# Substitutions in an antibody Fv modelled against a TfoX N-terminal domain-containing protein

The target is a TfoX N-terminal domain-containing protein from *Nitrososphaera* sp.

Target sequence: MEKEQELFASIVKKMSRHKGVKAGRMMSAPGITSGGKVFAFYWKKEMIFRLGKEFDAVAFGLKEWHLLNPFKERPPMAGWFCVPYSESRHWEELARRALKALRASGPSV

Starting Fv, numbered sequentially along each chain: VH: EVQLVESGGGLVQPGGSLRLSCAASGFTFNDYNAHWVRQAPGKGLEWVGALVLEALPVYNSNLKSRFTISRDTSKNTVYLQMNSLRAEDTAVYYCAREKSDVEPNELTYWGQGTLVTVSS VL: DIQMTQSPSSLSASVGDRVTITCRASESNEDGLSWYQQKPGKAPKLLIYNAKTLQSGVPSRFSGSGSGTDFTLTISSLQPEDFATYYCKQNGLFQATFGQGTKVEIK

Here is the predicted structure of the unmutated complex.
């Protein structure tokens, strides 16, 4: 297992200590869920976080990042942030922030 | 029990439009990725698209902008809007749900399908 | 898009035979590969996911193998109820592709 995947796996383990948080998948990519909803996943040596449209990556201190853009003919997906392994010291905190954002915006019930 | 029921199929002329519905019961559809899969008569399965991340539609690139997937959470229903229909769009259209949040997009629940026929 | 090449397109076999069906993906990836069975007039049924994991309720004579771009479904001892068409399905990030199918006929 490569070091990028090992770090991701350790973050999943730590995040799973939160109630209702489990390992999951975003289609083919391994991910992290809360109440069945993905808030972070791993793809091609990056982590992708559902941080919301109001998240300011520059103010947070990320030096390398981009918005998720799986469709060449469509604009990037606002609120989903791809963070390369070169910024991986931030991955765990970003996962916590994504979980908080999900819980603040999730449907009642 | 989990059930998916497709409706809205029928005969339509080339160039026309049709909206298919997939009504779910026994679970909250918004909590799972939903898929549309079609099968032309005598042919294989073709993935049409899905709703992932609650509301993000993704599509088979060969079907490009003609098809739109959406949902109505108040009706527990997912839709497939098909525009500019062509003869090659004639197929049975299936709605399917992923197995679980741990094994997403592994399609364990399927409707019985609805037939769309595009013919002059 | 990931393209899936499934072979053979059809085969005939006797009850008790070992049957092997292959899929090749156009790209190597970590994506789950799954196998589906479809009988005439019915919706497909999931048999195997993550290339090798047997879905609950599926007989142990079904097995999956392979990784990267090359995957195999094996039926170790074909039964009369295994007469069906089989499809592989590969997920990519935000897309999925079925193979064209393999029709298995019992002699």
């Amino acid at each position: 297992m490569e070091k990028e995947q090992e770090l991701f796996a350790s973050i999943v383990k730590k995040m799973s200590r939160h109630k209702g948080v489990k390992a999951g998948r975003m289609m083919s990519a391994p991910g992290i869920t809360s109440g069945g909803k993905v808030f972070a996943f791993y793809w091609k040596k990056e982590m992708i976080f559902r941080l919301g449209k109001e998240f300011d990556a520059v103010a947070f201190g990320l030096k390398e990042w981009h918005l998720l853009n799986p469709f060449k003919e469509r604009p990037p997906m606002a609120g989903w942030f791809c963070v390369p392994y070169s910024e991986s010291r931030h991955w765990e905190e970003l996962a916590r922030r994504a979980l908080k954002a999900l819980r603040a915006s999730g449907p009642s019930v | 029990e989990v059930q998916l029921v497709e409706s809205g199929g029928g005969l339509v002329q080339p160039g026309g439009s049709l909206r298919l519905s997939c009504a779910a019961s026994g679970f909250t559809f918004n909590d799972y990725n939903a898929h549309w899969v079609r099968q032309a008569p005598g042919k294989g399965l073709e993935w049409v698209g899905a709703l992932v991340l609650e509301a993000l539609p993704v599509y088979n690139s060969n079907l490009k902008s003609r098809f739109t997937i959406s949902r109505d959470t108040s009706k527990n229903t997912v839709y497939l809007q098909m525009n500019s229909l062509r003869a090659e769009d004639t197929a049975v259209y299936y709605c399917a749900r992923e197995k679980s949040d741990v094994e997403p997009n592994e399609l364990t629940y399927w409707g019985q399908g609805t037939l769309v026929t595009v013919s002059s | 898009d990931i393209q899936m090449t499934q072979s053979p397109s059809s085969l005939s076999a006797s009850v008790g035979d070992r049957v092997t069906i292959t899929c090749r993906a156009s790209e190597s990836n970590e994506d789950g590969l799954s196998w589906y069975q479809q009988k005439p007039g019915k919706a497909p049924k999931l048999l195997i996911y993550n290339a090798k994991t047997l879905q609950s309720g599926v007989p142990s004579r079904f097995s999956g193998s392979g990784s990267g771009t090359d995957f195999t479904l094996t039926i170790s001892s074909l039964q009369p109820e295994d007469f069906a068409t089989y499809y592989c399905k590969q997920n990519g990030l935000f897309q999925a592709t079925f193979g064209q199918g393999t029709k298995v006929e019992i002699k």

All structures and outcomes here are computational predictions of the binding interface, not measurements.

## 1. Heavy 56, light 95

Here valine in place of both heavy Leu56 and light Gln95 is examined. Predicted binding is diminished. In the starting design, Leu56 in CDR-H2 rests against target Met77, while Gln95 in CDR-L3 only grazes target Met27. The shorter valine may not reach Met77, but the variant cannot be placed reliably.

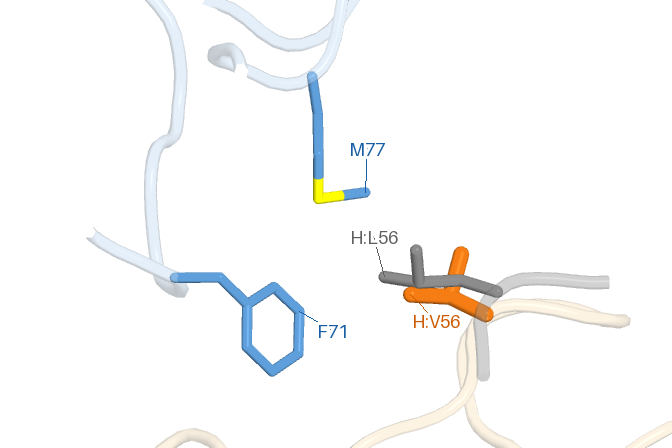
Valine (orange) in place of heavy Leu56 (gray), with target Phe71 and Met77 (blue). Throughout, dashed lines are the polar contacts of just the one model drawn; the text counts only contacts that most of the models share.

## 2. Heavy 54 and 56, light 32

The model suggests that aspartate in place of heavy Glu54, tyrosine in place of heavy Leu56 and threonine in place of light Gly32 leave affinity much higher. Tyr56 keeps target Met77, extends to Pro70, Phe71 and Arg74, and hydrogen-bonds to Arg74; its broad ring plausibly suits this loop. Asp54 retains the salt bridge to target Arg50 but loses that to Lys37. Thr32 in CDR-L1 settles against target Arg25 and Ser28. This variant becomes the working design.

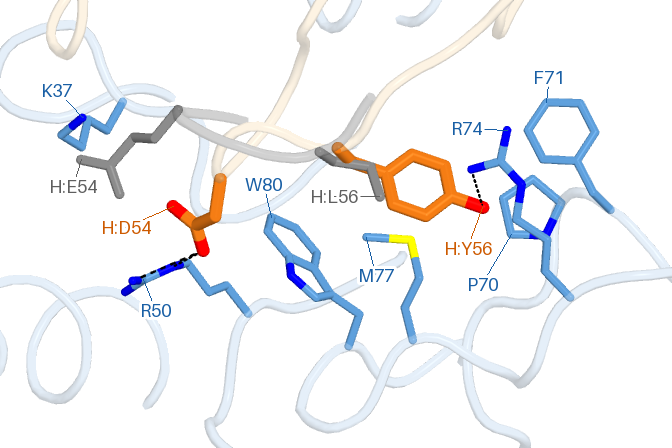
Heavy Asp54 and Tyr56, with target Lys37, Arg50, Pro70, Phe71, Arg74 and Met77.

## 3. Heavy 59, light 32 and 92

Versus the working design, the variant with asparagine in place of heavy Tyr59, glycine in place of light Thr32 and serine in place of light Gly92 is probably the weaker binder. Gly32 gives up target Arg25 and Ser28, and Ser92 loses glycine's backbone-to-backbone hydrogen bond with Ser28. Either loss could matter, whereas heavy 59 is marginal before and after.

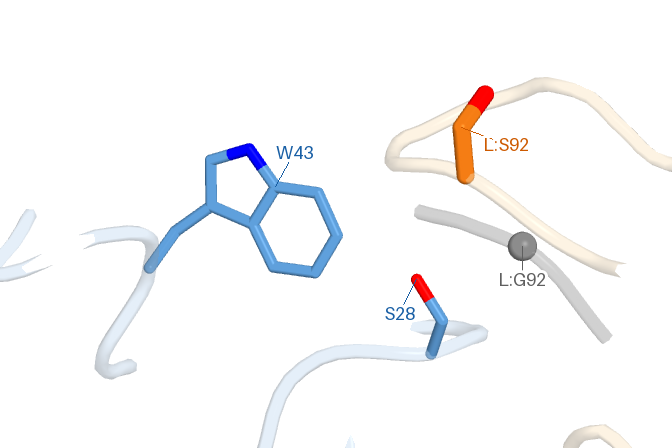
Serine in place of light Gly92, with target Ser28 and Trp43.

## 4. Light 91 and 92

Here aspartate in place of light Asn91 and isoleucine in place of light Gly92 are examined. Predicted binding is greatly diminished. Asn91 lies against target Met27 and Ser28, beside the hydrogen bonds from Gly92 to Ser28. Charge or branched bulk may disturb this close approach, though no dependable pose emerges.

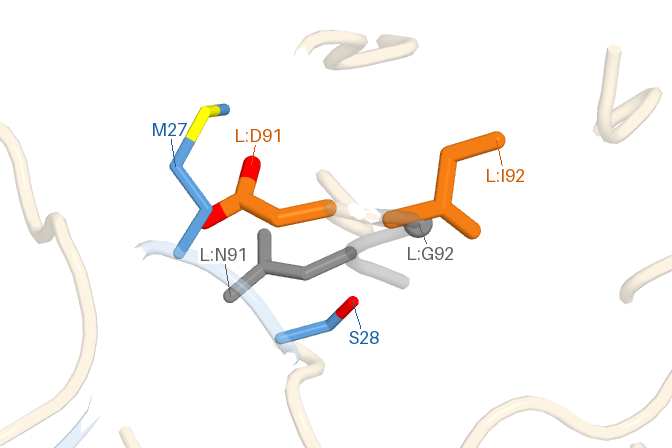
Light Asp91 and Ile92, with target Met27 and Ser28.

## 5. Heavy 56, light 93

Modelling indicates that leucine in place of heavy Tyr56 and methionine in place of light Leu93 leave affinity much lower. Leu56 touches target Met26, Leu68 and Met77 but abandons Pro70, Phe71 and Arg74, and the backbone hydrogen bond from heavy Pro57 to Arg74 disappears. Met93 trades target Met26 for Ala29 and Phe41. Losing the ring is a likely, though unisolated, cause.

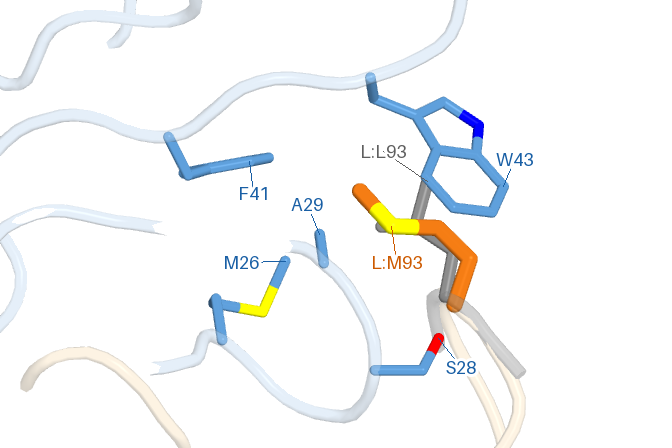
Methionine in place of light Leu93, with target Met26, Ala29, Phe41 and Trp43.

## 6. Heavy 56, light 29 and 30

With phenylalanine in place of heavy Tyr56, isoleucine in place of light Asn29 and glutamine in place of light Glu30, the variant is probably a far weaker binder. Phenylalanine lacks the hydroxyl available for bonding to target Arg74. The original CDR-L1 residues contact target Ser28 and Arg25. Without a trustworthy pose, these effects cannot be separated.

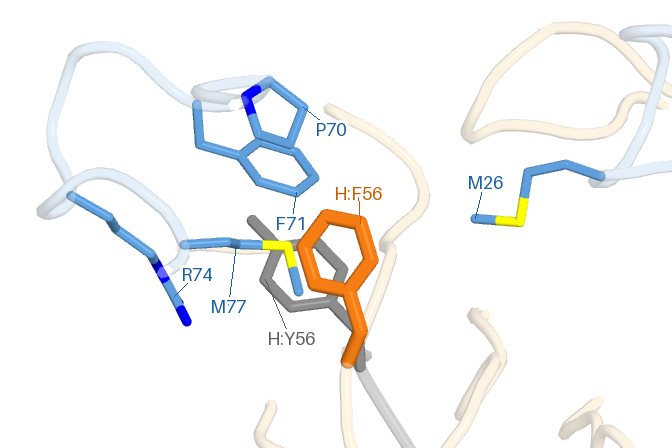
Phenylalanine in place of heavy Tyr56, with target Pro70, Phe71, Arg74 and Met77.

## 7. Light 32 and 94

Here serine in place of light Thr32 and tyrosine in place of light Phe94 are examined. Predicted binding falls sharply. Serine lacks threonine's methyl beside target Arg25 and Ser28, while tyrosine brings a hydroxyl to the nonpolar patch of target Met26, Leu68 and Pro70. Either might be costly, but the new placement is uncertain.

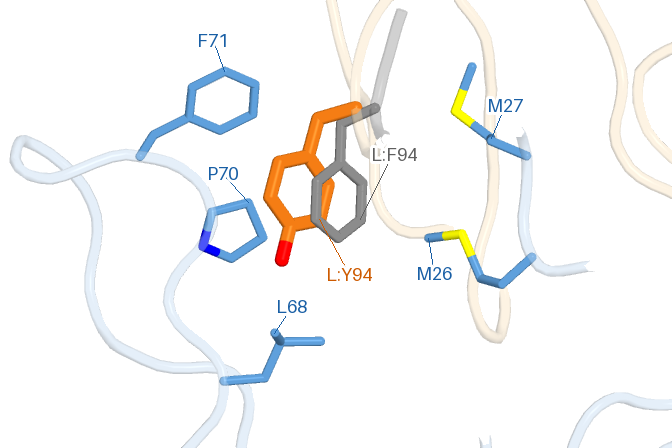
Tyrosine in place of light Phe94, with target Met26, Leu68 and Pro70.

## 8. Heavy 102, light 92

The model suggests that phenylalanine in place of heavy Val102 and aspartate in place of light Gly92 leave affinity far lower. Phe102 in CDR-H3 lies against target Lys22, which valine only brushes. Asp92, however, loses glycine's hydrogen bonds to target Ser28, and heavy Lys64 loses its salt bridge to target Glu73. The added packing apparently cannot compensate.

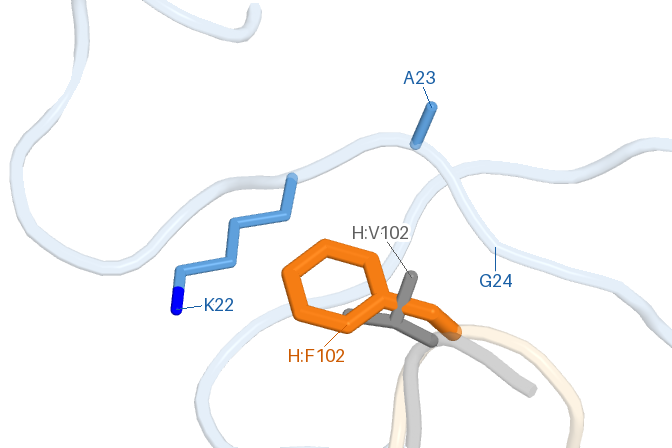
Phenylalanine in place of heavy Val102, with target Lys22, Ala23 and Gly24.

## 9. Light 91 and 93

Versus the working design, the variant with isoleucine in place of both light Asn91 and light Leu93 is probably much the stronger binder. Ile91 keeps target Met27 and Ser28, now with a nonpolar side chain. Ile93 adds target Ala29 while retaining Met26, Trp43 and its backbone hydrogen bond to Ser28. Elsewhere, heavy Leu53 reaches target Phe41 and heavy Asp54 pairs with Lys37. A closer hydrophobic fit may explain the gain, and both substitutions are carried forward.

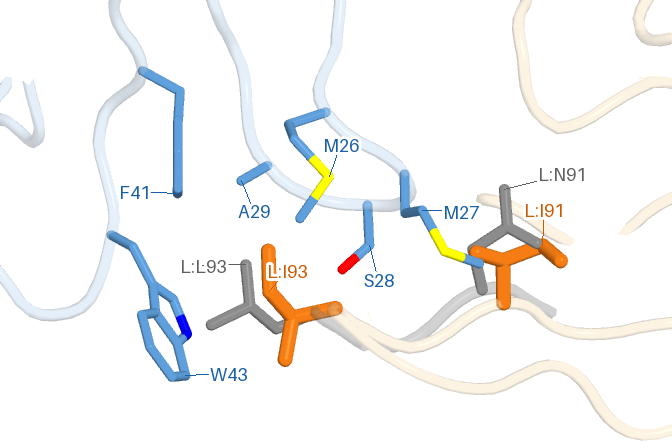
Light Ile91 and Ile93, with target Met26, Met27, Ser28, Ala29 and Trp43.

## 10. Heavy 28 and 53

Here valine in place of heavy Thr28 and tyrosine in place of heavy Leu53 are examined. Predicted binding is strongly diminished. Neither residue at heavy 28 steadily touches the target. Leu53 nestles among target Met26, Phe41, Met77 and Trp80, whereas Tyr53 lies along Gly36, Lys37 and Val38, hydrogen-bonding to the Gly36 backbone. Tyrosine seems too large for leucine's hydrophobic site.

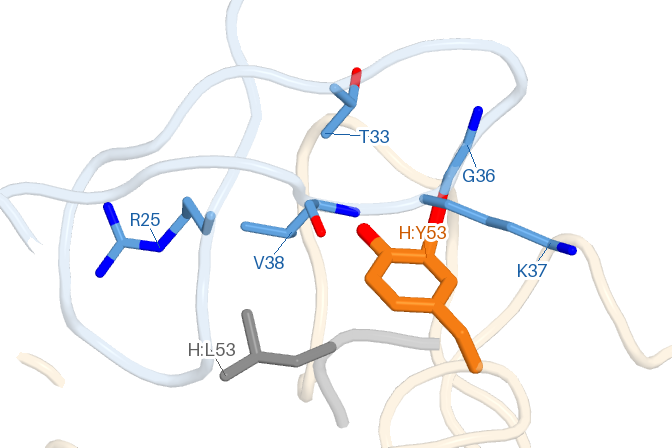
Tyrosine in place of heavy Leu53, with the old binder overlaid on the new pose, beside target Gly36, Lys37 and Val38.

## 11. Heavy 105, light 93

Modelling indicates that serine in place of heavy Asn105 and glycine in place of light Ile93 leave affinity much lower. Gly93 keeps the backbone hydrogen bond to target Ser28 but has no side chain to cover Met26, Ala29 and Trp43, a plausible cause. In this variant, Ser105 also loses asparagine's packing and hydrogen bond with target Met27.

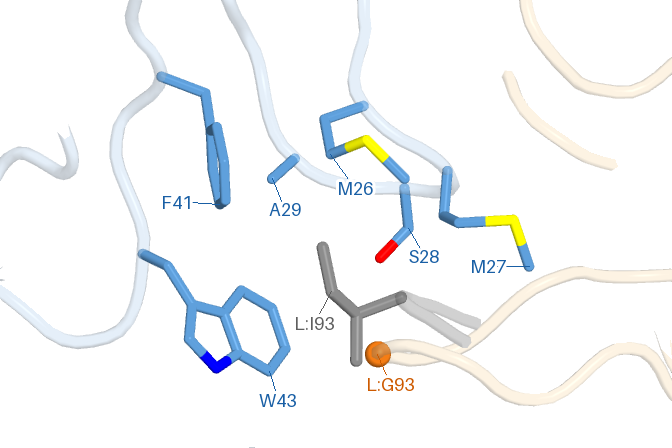
Glycine in place of light Ile93, with target Met26, Ser28, Ala29 and Trp43.

## 12. Heavy 52, light 94

With tyrosine in place of heavy Val52 and leucine in place of light Phe94, the variant is probably far weaker than the working design. Val52 sits against target Met26 and Met27, and Phe94 spans target Met26, Trp43, Pro70 and Phe71. Tyrosine may crowd its site and leucine underfill the other, but no reliable pose confirms this.

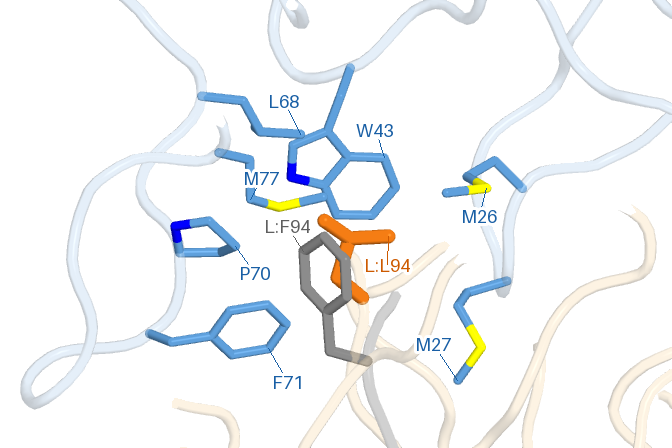
Leucine in place of light Phe94, with target Met26, Trp43, Pro70 and Phe71.

## 13. Light 29 and 94

Here leucine in place of light Asn29 and tyrosine in place of light Phe94 are examined. Predicted binding drops steeply. Leu29 loses only a glancing contact with target Ser28. Tyr94 keeps target Pro70 and gains Leu68, but leaves Met26, Trp43 and Phe71. Together with variant 7, this suggests that the patch accommodates a hydroxyl poorly.

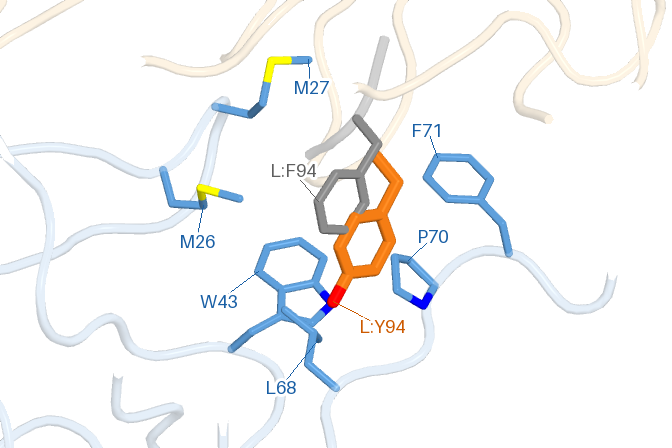
Tyrosine in place of light Phe94, with target Met26, Trp43, Leu68, Pro70 and Phe71.

## 14. Heavy 57, light 91 and 92

The model suggests that tyrosine in place of both heavy Pro57 and light Gly92, with asparagine in place of light Ile91, leaves affinity far lower. The backbones of Pro57 and Gly92 hydrogen-bond to target Arg74 and Ser28, respectively. Asparagine is accommodated at light 91 in earlier designs, so the tyrosines are likelier to be disruptive, although the variant's placement is unresolved.

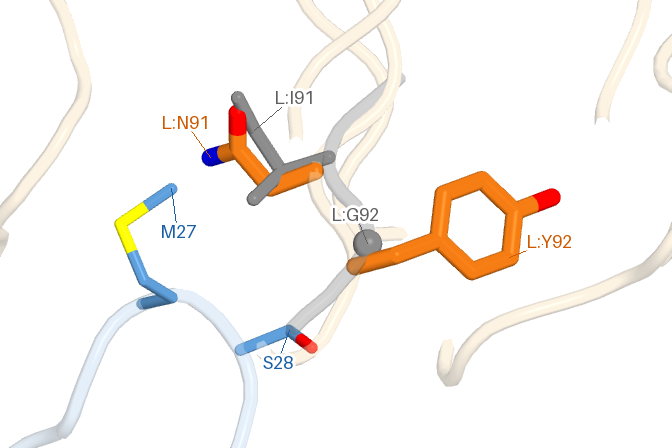
Light Asn91 and Tyr92, with target Met27 and Ser28.

## 15. Heavy 31, light 30

Versus the working design, the variant with alanine in place of heavy Asp31 and aspartate in place of light Glu30 is probably an equally good binder. Ala31 in CDR-H1 skims target Gly35 and Gly36, much as aspartate does, and Asp30 loses faint contacts with target Arg25 and Ser28. Both positions appear peripheral, and neither substitution is kept.

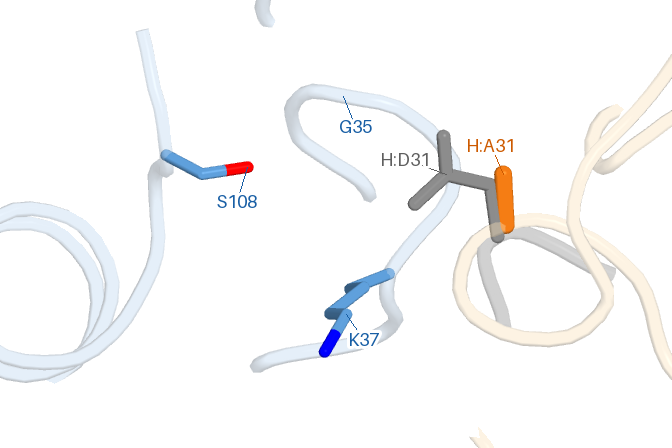
Alanine in place of heavy Asp31, with target Gly35, Lys37 and Ser108.

## 16. Heavy 56, light 92

Here glutamate in place of heavy Tyr56 and serine in place of light Gly92 are examined. Predicted binding is greatly diminished. Of tyrosine's partners, Glu56 keeps only target Met77 and forms no salt bridge with Arg74, suggesting that this loop favors a ring over a complementary charge. Ser92 also forfeits the hydrogen bonds to target Ser28.

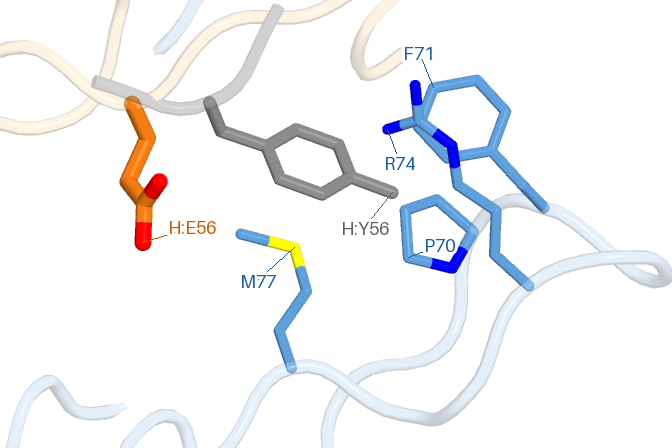
Glutamate in place of heavy Tyr56, with target Pro70, Phe71, Arg74 and Met77.

## 17. Heavy 53 and 104

Modelling indicates that tyrosine in place of heavy Leu53 and arginine in place of heavy Pro104 leave affinity much lower. Tyr53 again leaves the hydrophobic site for target Gly36, Lys37 and Val38. Arg104 exchanges proline's contact with target Arg25 for a hydrogen bond to the Gly36 backbone. The binder shifts, and heavy Tyr56 loses target Pro70 and Phe71. New hydrogen bonds seemingly do not repay the lost packing.

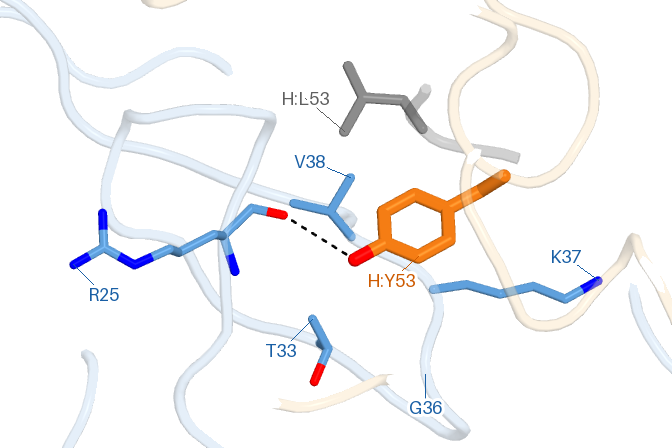
Tyrosine in place of heavy Leu53, with the old binder overlaid on the new pose, beside target Arg25, Gly36, Lys37 and Val38.

## 18. Heavy 102 and 105

Versus the working design, the variant with proline in place of heavy Val102 and serine in place of heavy Asn105 is probably the stronger binder. Unlike in variant 11, Ser105 preserves the packing and hydrogen bond with target Met27, which heavy His35 now also touches. Pro102 makes no lasting contact and may instead stiffen CDR-H3; the contacts explain the gain only partly. Both substitutions are kept.

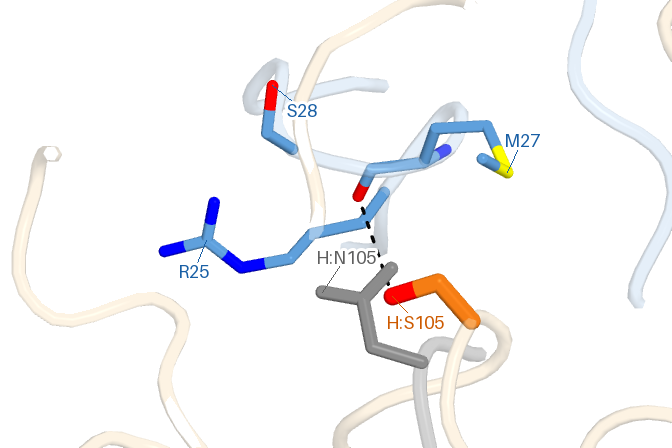
Serine in place of heavy Asn105, with target Arg25, Met27 and Ser28.

## Final design and the target's preferences

Variant 18 is the best overall, predicted to bind far better than the starting design through a confidently modelled interface. It carries heavy Asp54, Tyr56, Pro102 and Ser105, and light Thr32, Ile91 and Ile93.

Final sequence: VH: EVQLVESGGGLVQPGGSLRLSCAASGFTFNDYNAHWVRQAPGKGLEWVGALVLDAYPVYNSNLKSRFTISRDTSKNTVYLQMNSLRAEDTAVYYCAREKSDPEPSELTYWGQGTLVTVSS VL: DIQMTQSPSSLSASVGDRVTITCRASESNEDTLSWYQQKPGKAPKLLIYNAKTLQSGVPSRFSGSGSGTDFTLTISSLQPEDFATYYCKQIGIFQATFGQGTKVEIK

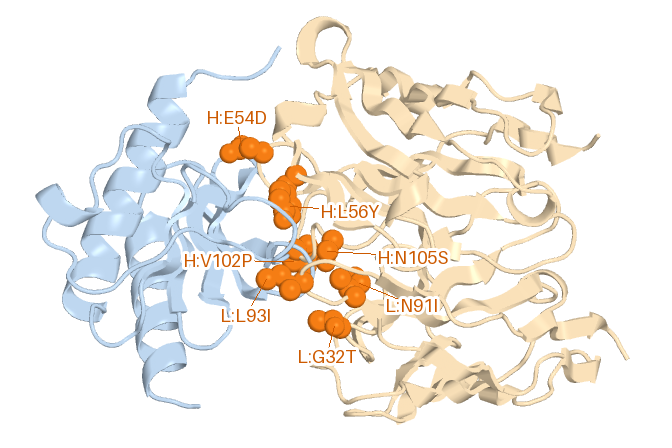
The final complex, with the target pale blue, the binder pale orange and side chains that differ from the start as orange spheres.

The predictions favor a largely hydrophobic interface centered on target Met26, Met27 and Ser28, although no substitution is tested alone. In CDR-L3, they favor isoleucine at light 91 and 93, phenylalanine at 94 against target Met26, Trp43, Pro70 and Phe71, and glycine at 92, whose backbone bonds to Ser28. Threonine at light 32 also meets Ser28.

In the heavy chain, they favor compact aliphatic residues at 52 and 53, aspartate at 54 facing target Lys37 and Arg50, and tyrosine at 56 across target Pro70, Phe71, Arg74 and Met77. Proline at 102 is favored together with serine at 105, which bonds to the target Met27 backbone.

The changes to avoid, since each appears only in variants predicted to be weaker, are any side chain at light 92, glycine at light 93, replacement of light Phe94 or heavy Tyr56, and tyrosine at heavy 52 or 53.